The target is a prevent-host-death protein from Curtobacterium, or possibly one domain of it. The site is a helical surface and the loop that runs on from it, and the binder is a nanobody of 122 residues.

The target sequence: MTRRDGKPLVLTTKERSDDDEAVLDIAAQLIAAVTVNEHLPLHDRLAIPYPWLKMLSRADQQQFAREIVDVARGSFSLRQPRRLLLEMQAWRNSAEAIAAGWETTEPELLDEPVVVEKP

The starting nanobody: QVQLQESGGGLVQAGDSLRLSCTTSGSTSSIRRVGWFRQAPGEEREFGASITRGGGTNYADSVKGRFTISRDNAKNTVYLQMNSLKAEDTAVYYCAAEAKLRPNSPTYLEYWGQGTQVTVSS

Residues are numbered sequentially along each chain, without an antibody numbering scheme. All structures and changes in binding described here are computer predictions, not measurements.

At the start, the nanobody's Arg33, Phe37, Phe47, Ser50 and Glu98 surround the target's Trp102, while its CDR3 loop lies along the helices. Each variant is built on the running best and compared with it.

T52S and T57D, both in CDR2, together score about level with the starting design. Thr52 only grazes the target's Glu112, and the smaller serine grazes Asp111 instead. Position 57 has no lasting contact as either threonine or aspartate, so the pair changes little at the interface and is not kept.

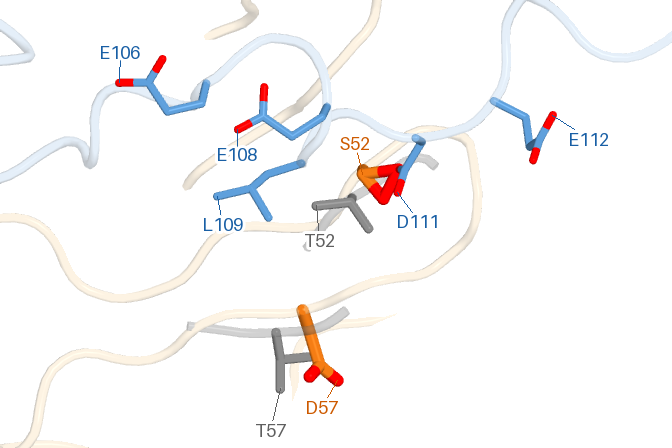
T52S and T57D near the target's Asp111 and Glu112, with old side chains in gray, new ones in orange and target residues in blue. Throughout, dashed lines are the polar contacts of just the one model drawn; a bond that most other predictions lack is treated as absent in the text.

G56R in CDR2 with R102D in CDR3 scores below the running best. The nanobody's Gly56 has no regular partner, but its Arg102 forms a salt bridge with the target's Glu87. Aspartate would bring like charges together there. The variant has no reliable predicted pose, however, and either mutation could be responsible.

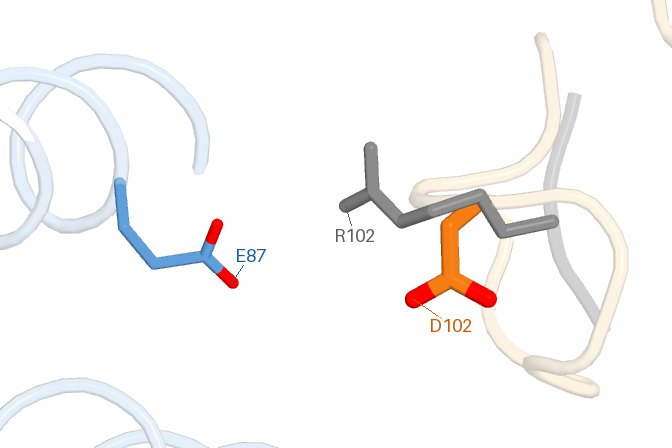
R102D beside the target's Glu87.

Combining R33I in CDR1 with S50A in CDR2 scores far below the running best. Both original residues rest against the target's Trp102, and Arg33 also hydrogen-bonds to the backbone of Glu103. Neither new side chain can make hydrogen bonds, but with no dependable pose, their separate effects are unknown.

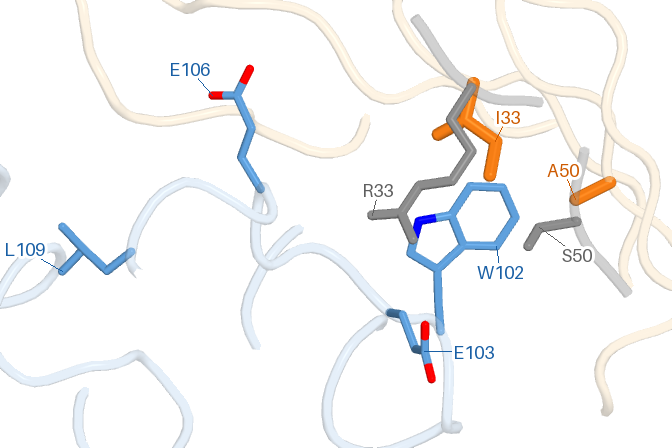
R33I and S50A around the target's Trp102 and Glu103.

R33M on its own scores below the running best. Methionine is long and flexible like arginine, but lacks the charged tip that bonds to the target's Glu103. The pose is uncertain, so it is only an inference that greasy length is not enough here.

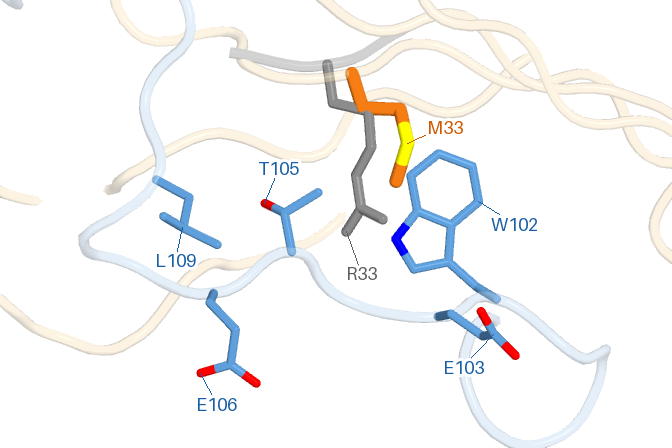
R33M with the target's Trp102, Glu103 and Glu106.

With G35I in CDR1, the design scores below the running best. Gly35 just brushes the target's Trp102, and a branched side chain may take up room that the ring needs. No trustworthy pose emerges to confirm that.

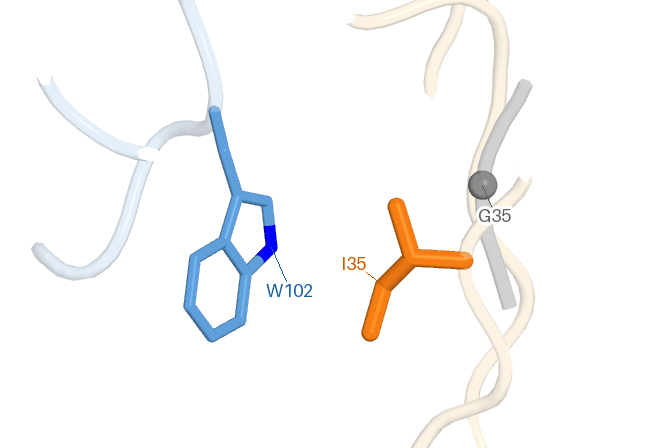
G35I next to the target's Trp102.

Two CDR3 mutations, E98Q and E110M, score far above the starting design and make the new running best. Glu98 hydrogen-bonds to the target's Trp102 and packs against it, while glutamine keeps only the packing. Glu110 has no stable contact, whereas Met110 lies against the target's Asn93, Ser94, Ala97 and Trp102, with backbone hydrogen bonds to the first two.

The pose also shifts. The nanobody's Arg32 gains a salt bridge to Glu106 and touches Pro107, its Leu101 reaches Glu87, and its Leu109 lets go of Ser94 and Ala97. Methionine's new packing may help, as may shedding two negative charges near an acidic site, but neither mutation is tested alone. Both are carried forward.

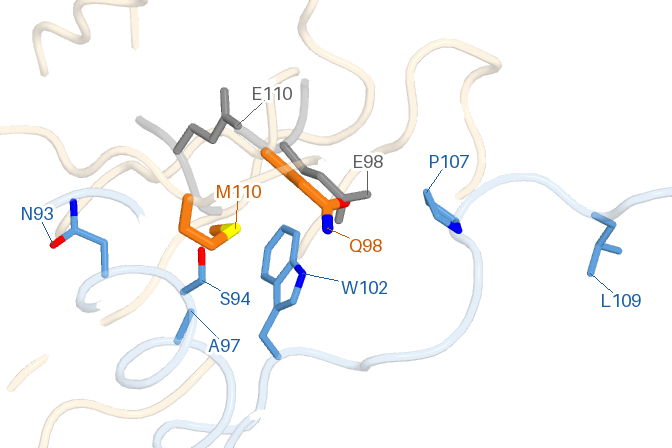
E98Q and E110M among the target's Asn93, Ser94, Ala97 and Trp102.

R33I, now by itself, scores far below the new running best. Isoleucine touches the target's Trp102 and Glu106 but loses the hydrogen bond to Glu103. Other contacts rearrange, with the nanobody's Gln98 leaving Trp102 and its Phe37 leaving Ala97. A purely hydrocarbon side chain seems a poor partner for this acidic loop.

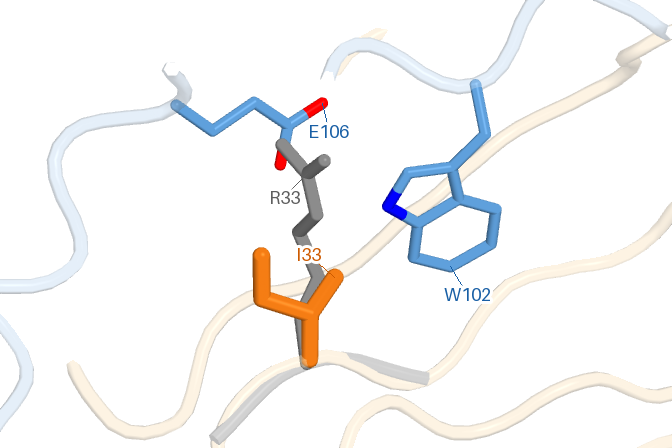
R33I near the target's Trp102 and Glu106, with the old binder laid onto the new pose.

Y111F in CDR3 scores above the running best and takes its place. Both rings sit against the target's Ala90, so the contacts do not explain the gain. Possibly the tyrosine hydroxyl is an unhelpful polar group beside a small nonpolar residue.

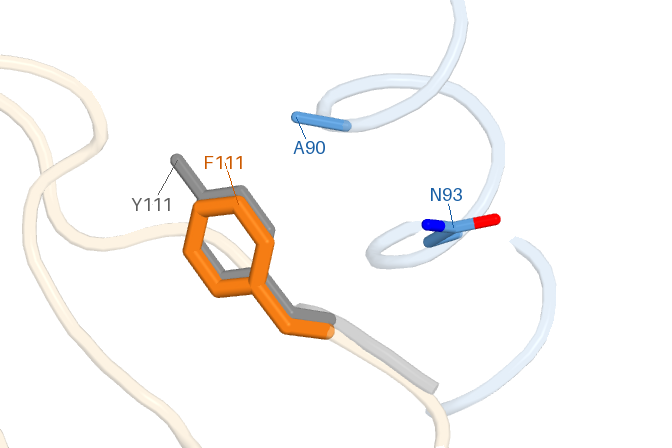
Y111F beside the target's Ala90 and Asn93.

R102H scores on a par with the running best. The salt bridge from the nanobody's Arg102 to the target's Glu87 disappears, and histidine finds no lasting contact in its place. That bridge apparently adds little to predicted binding, though arginine stays in the design.

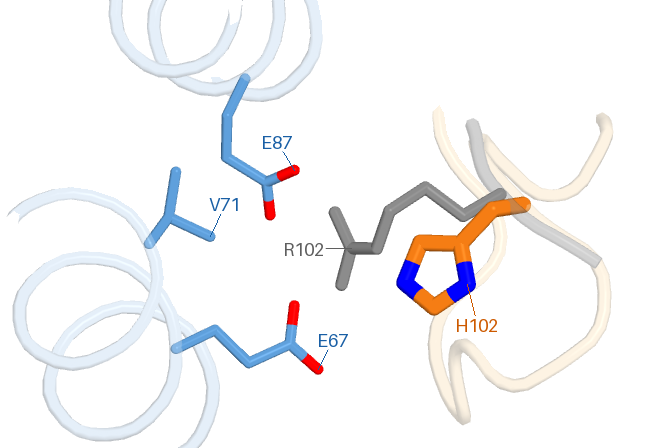
R102H with the target's Glu67, Val71 and Glu87.

S50T adds a single methyl group and scores far below the running best. Threonine still meets the target's Trp102, but the nanobody's Phe47 no longer does. Two polar links in the running best also go, from its Arg33 to Glu103 and its Thr107 to Glu67. The space around the tryptophan may be too tight for a branched residue.

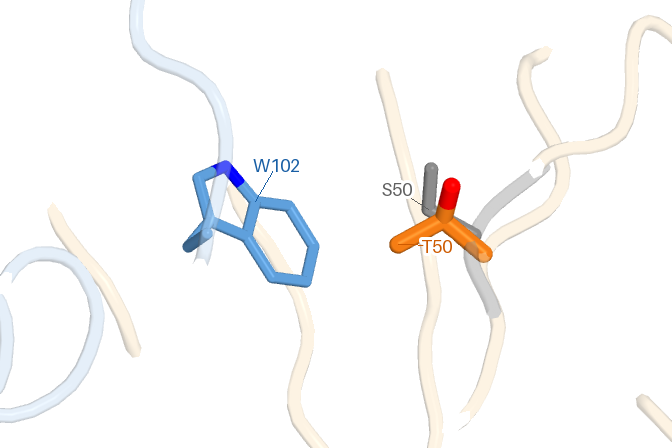
S50T against the target's Trp102.

The CDR3 mutation T107E also scores far below the running best. Thr107 hydrogen-bonds to the target's Glu67 and leans on Trp91. Glutamate keeps the ring contact but loses the bond, and the nanobody's Arg33 loses its salt bridge to Glu103. Replacing a hydroxyl with a negative charge next to Glu67 probably turns attraction into repulsion.

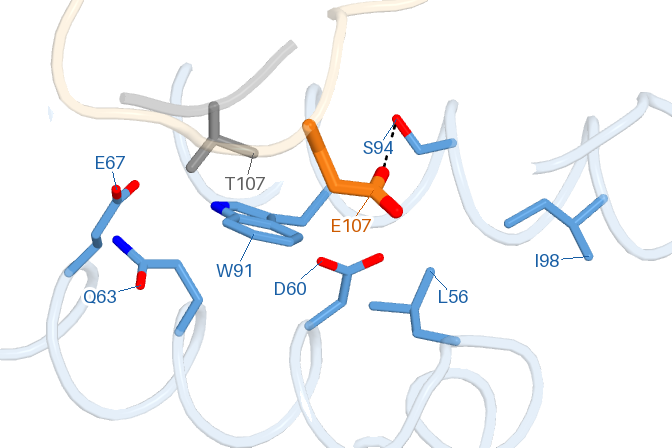
T107E near the target's Gln63, Glu67 and Trp91.

R33F paired with G54F in CDR2 scores far below the running best. Arg33 lies against the target's Trp102 and Pro107 and pairs with Glu103, while Gly54 only skims Asp111. The variant puts two bulky, uncharged rings by an acidic stretch, but it cannot be placed reliably, and their effects cannot be separated.

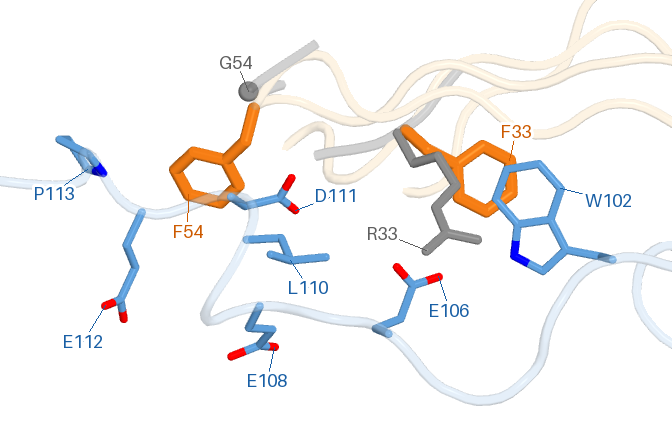
R33F and G54F near the target's Trp102, Glu106 and Asp111, with the variant laid onto the earlier design's pose.

With R33Q, the design scores far below the running best. Glutamine packs against the target's Trp102 and even hydrogen-bonds to it, but gives up Glu103 and Pro107. The nanobody's Met110 also loses hold of Asn93. Polarity without positive charge appears insufficient at position 33.

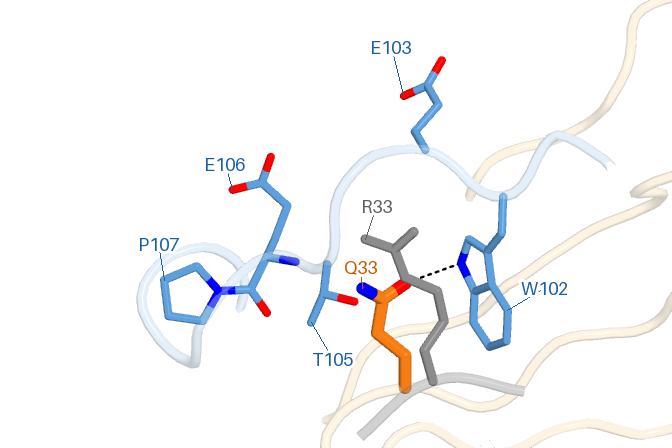
R33Q with the target's Trp102, Glu103 and Pro107.

R33Y and T107S together score far below the running best. Tyrosine, like glutamine, bonds to the target's Trp102 while losing Glu103 and Pro107. Serine stays against Trp91 but, despite its hydroxyl, misses the bond to Glu67. The pose moves and the nanobody's Ser50 comes away from Trp102. Either mutation, or both, could account for the drop.

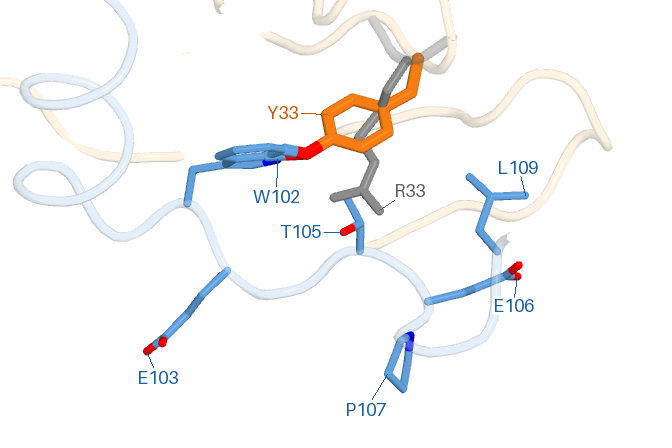
R33Y among the target's Trp102, Glu103 and Pro107.

T52Y scores about the same as the running best and is not adopted. In the running best, Thr52 touches and hydrogen-bonds to the target's Asp111, whereas tyrosine merely brushes Pro113. The nanobody's Arg33 also loses its salt bridge to Glu103, so neither link looks essential.

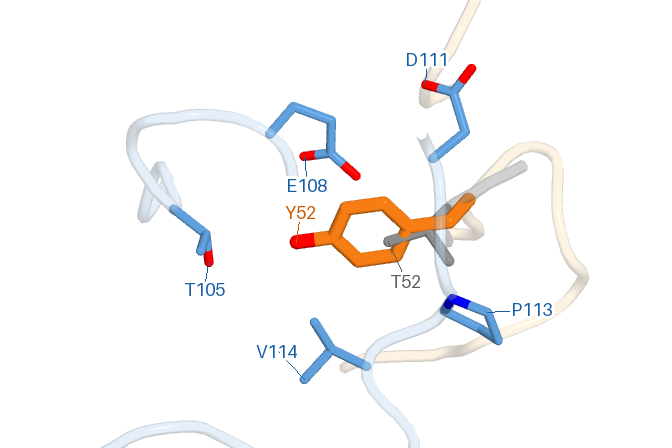
T52Y near the target's Asp111 and Pro113.

Next door in CDR2, R53H scores roughly even with the running best and is also left behind. Neither arginine nor histidine holds a target contact here, which fits the flat result. Once again, the bridge from the nanobody's Arg33 to Glu103 goes at no evident cost.

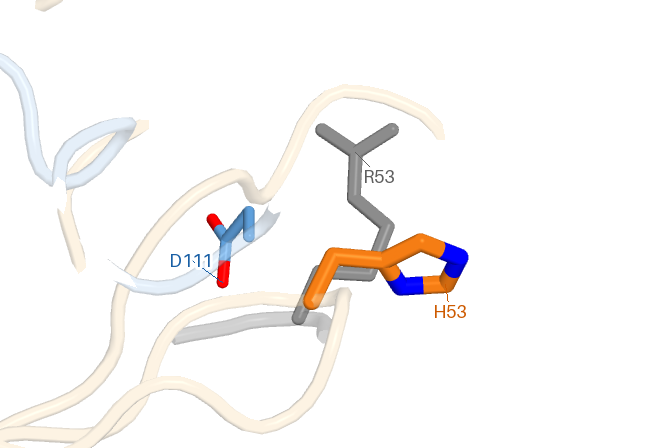
R53H near the target's Asp111.

R102F scores above the running best and is carried forward. The nanobody trades its salt bridge with the target's Glu87 for a phenyl ring against Arg83, whose long, flat-tipped side chain offers a good packing surface. Its Leu101 gains contact with Leu86 and its Trp112 hydrogen-bonds to Glu96, while the Arg33 bridge to Glu103 drops out. Since histidine gave up the Glu87 bridge with no gain, the added packing is the likelier source of the improvement.

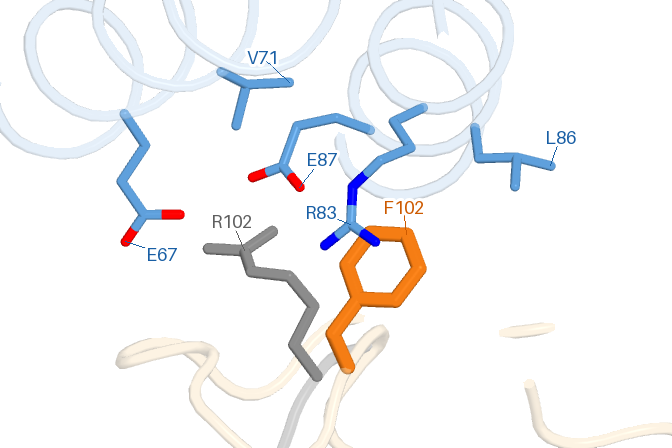
R102F with the target's Arg83, Leu86 and Glu87.

R33K scores about level with this running best, which keeps its arginine. Lysine packs against the target's Trp102 but lacks arginine's contact with Pro107 and its hydrogen bond to the Glu103 backbone. It is the only tolerated replacement tried here, and the only positive one. That suggests charge near the acidic loop matters more than any particular bond.

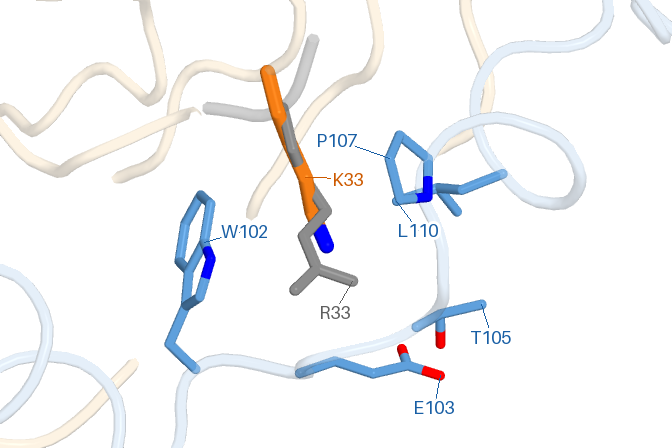
R33K with the target's Trp102, Glu103 and Pro107.

The best design overall carries E98Q, R102F, E110M and Y111F, all in CDR3. It scores far above the starting nanobody, and its interface is predicted with confidence.

Its sequence: QVQLQESGGGLVQAGDSLRLSCTTSGSTSSIRRVGWFRQAPGEEREFGASITRGGGTNYADSVKGRFTISRDNAKNTVYLQMNSLKAEDTAVYYCAAQAKLFPNSPTYLMFWGQGTQVTVSS

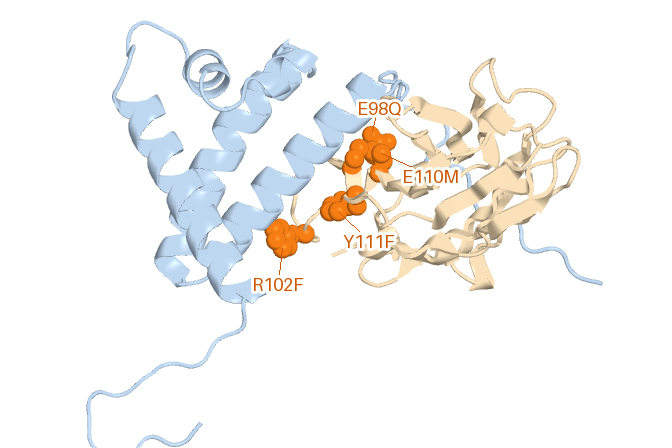
The final complex, with the target in pale blue, the nanobody in pale orange and side chains that differ from the start as orange spheres.

The predictions favor a binder that closely surrounds the target's Trp102. The nanobody does this with framework rings at Phe37 and Phe47, together with Arg33, Gln98 and Met110. Small residues fit best at the nearby positions 35 and 50, where isoleucine and threonine, respectively, weaken predicted binding. Position 33 calls for arginine or lysine facing the target's acidic loop, where the neighboring Arg32 pairs with Glu106.

Along the helices, the predictions favor mostly uncharged packing from CDR3. That means phenylalanine at 102 against the target's Arg83, phenylalanine at 111 against Ala90, and methionine at 110, tested only together with Gln98, across Asn93, Ser94 and Ala97. Threonine suits 107, where it bonds to the target's Glu67. The nanobody's positions 52, 53 and 57 tolerate the changes tried. The things to avoid are a neutral residue at 33, extra bulk at 35 or 50, and a negative charge at 107.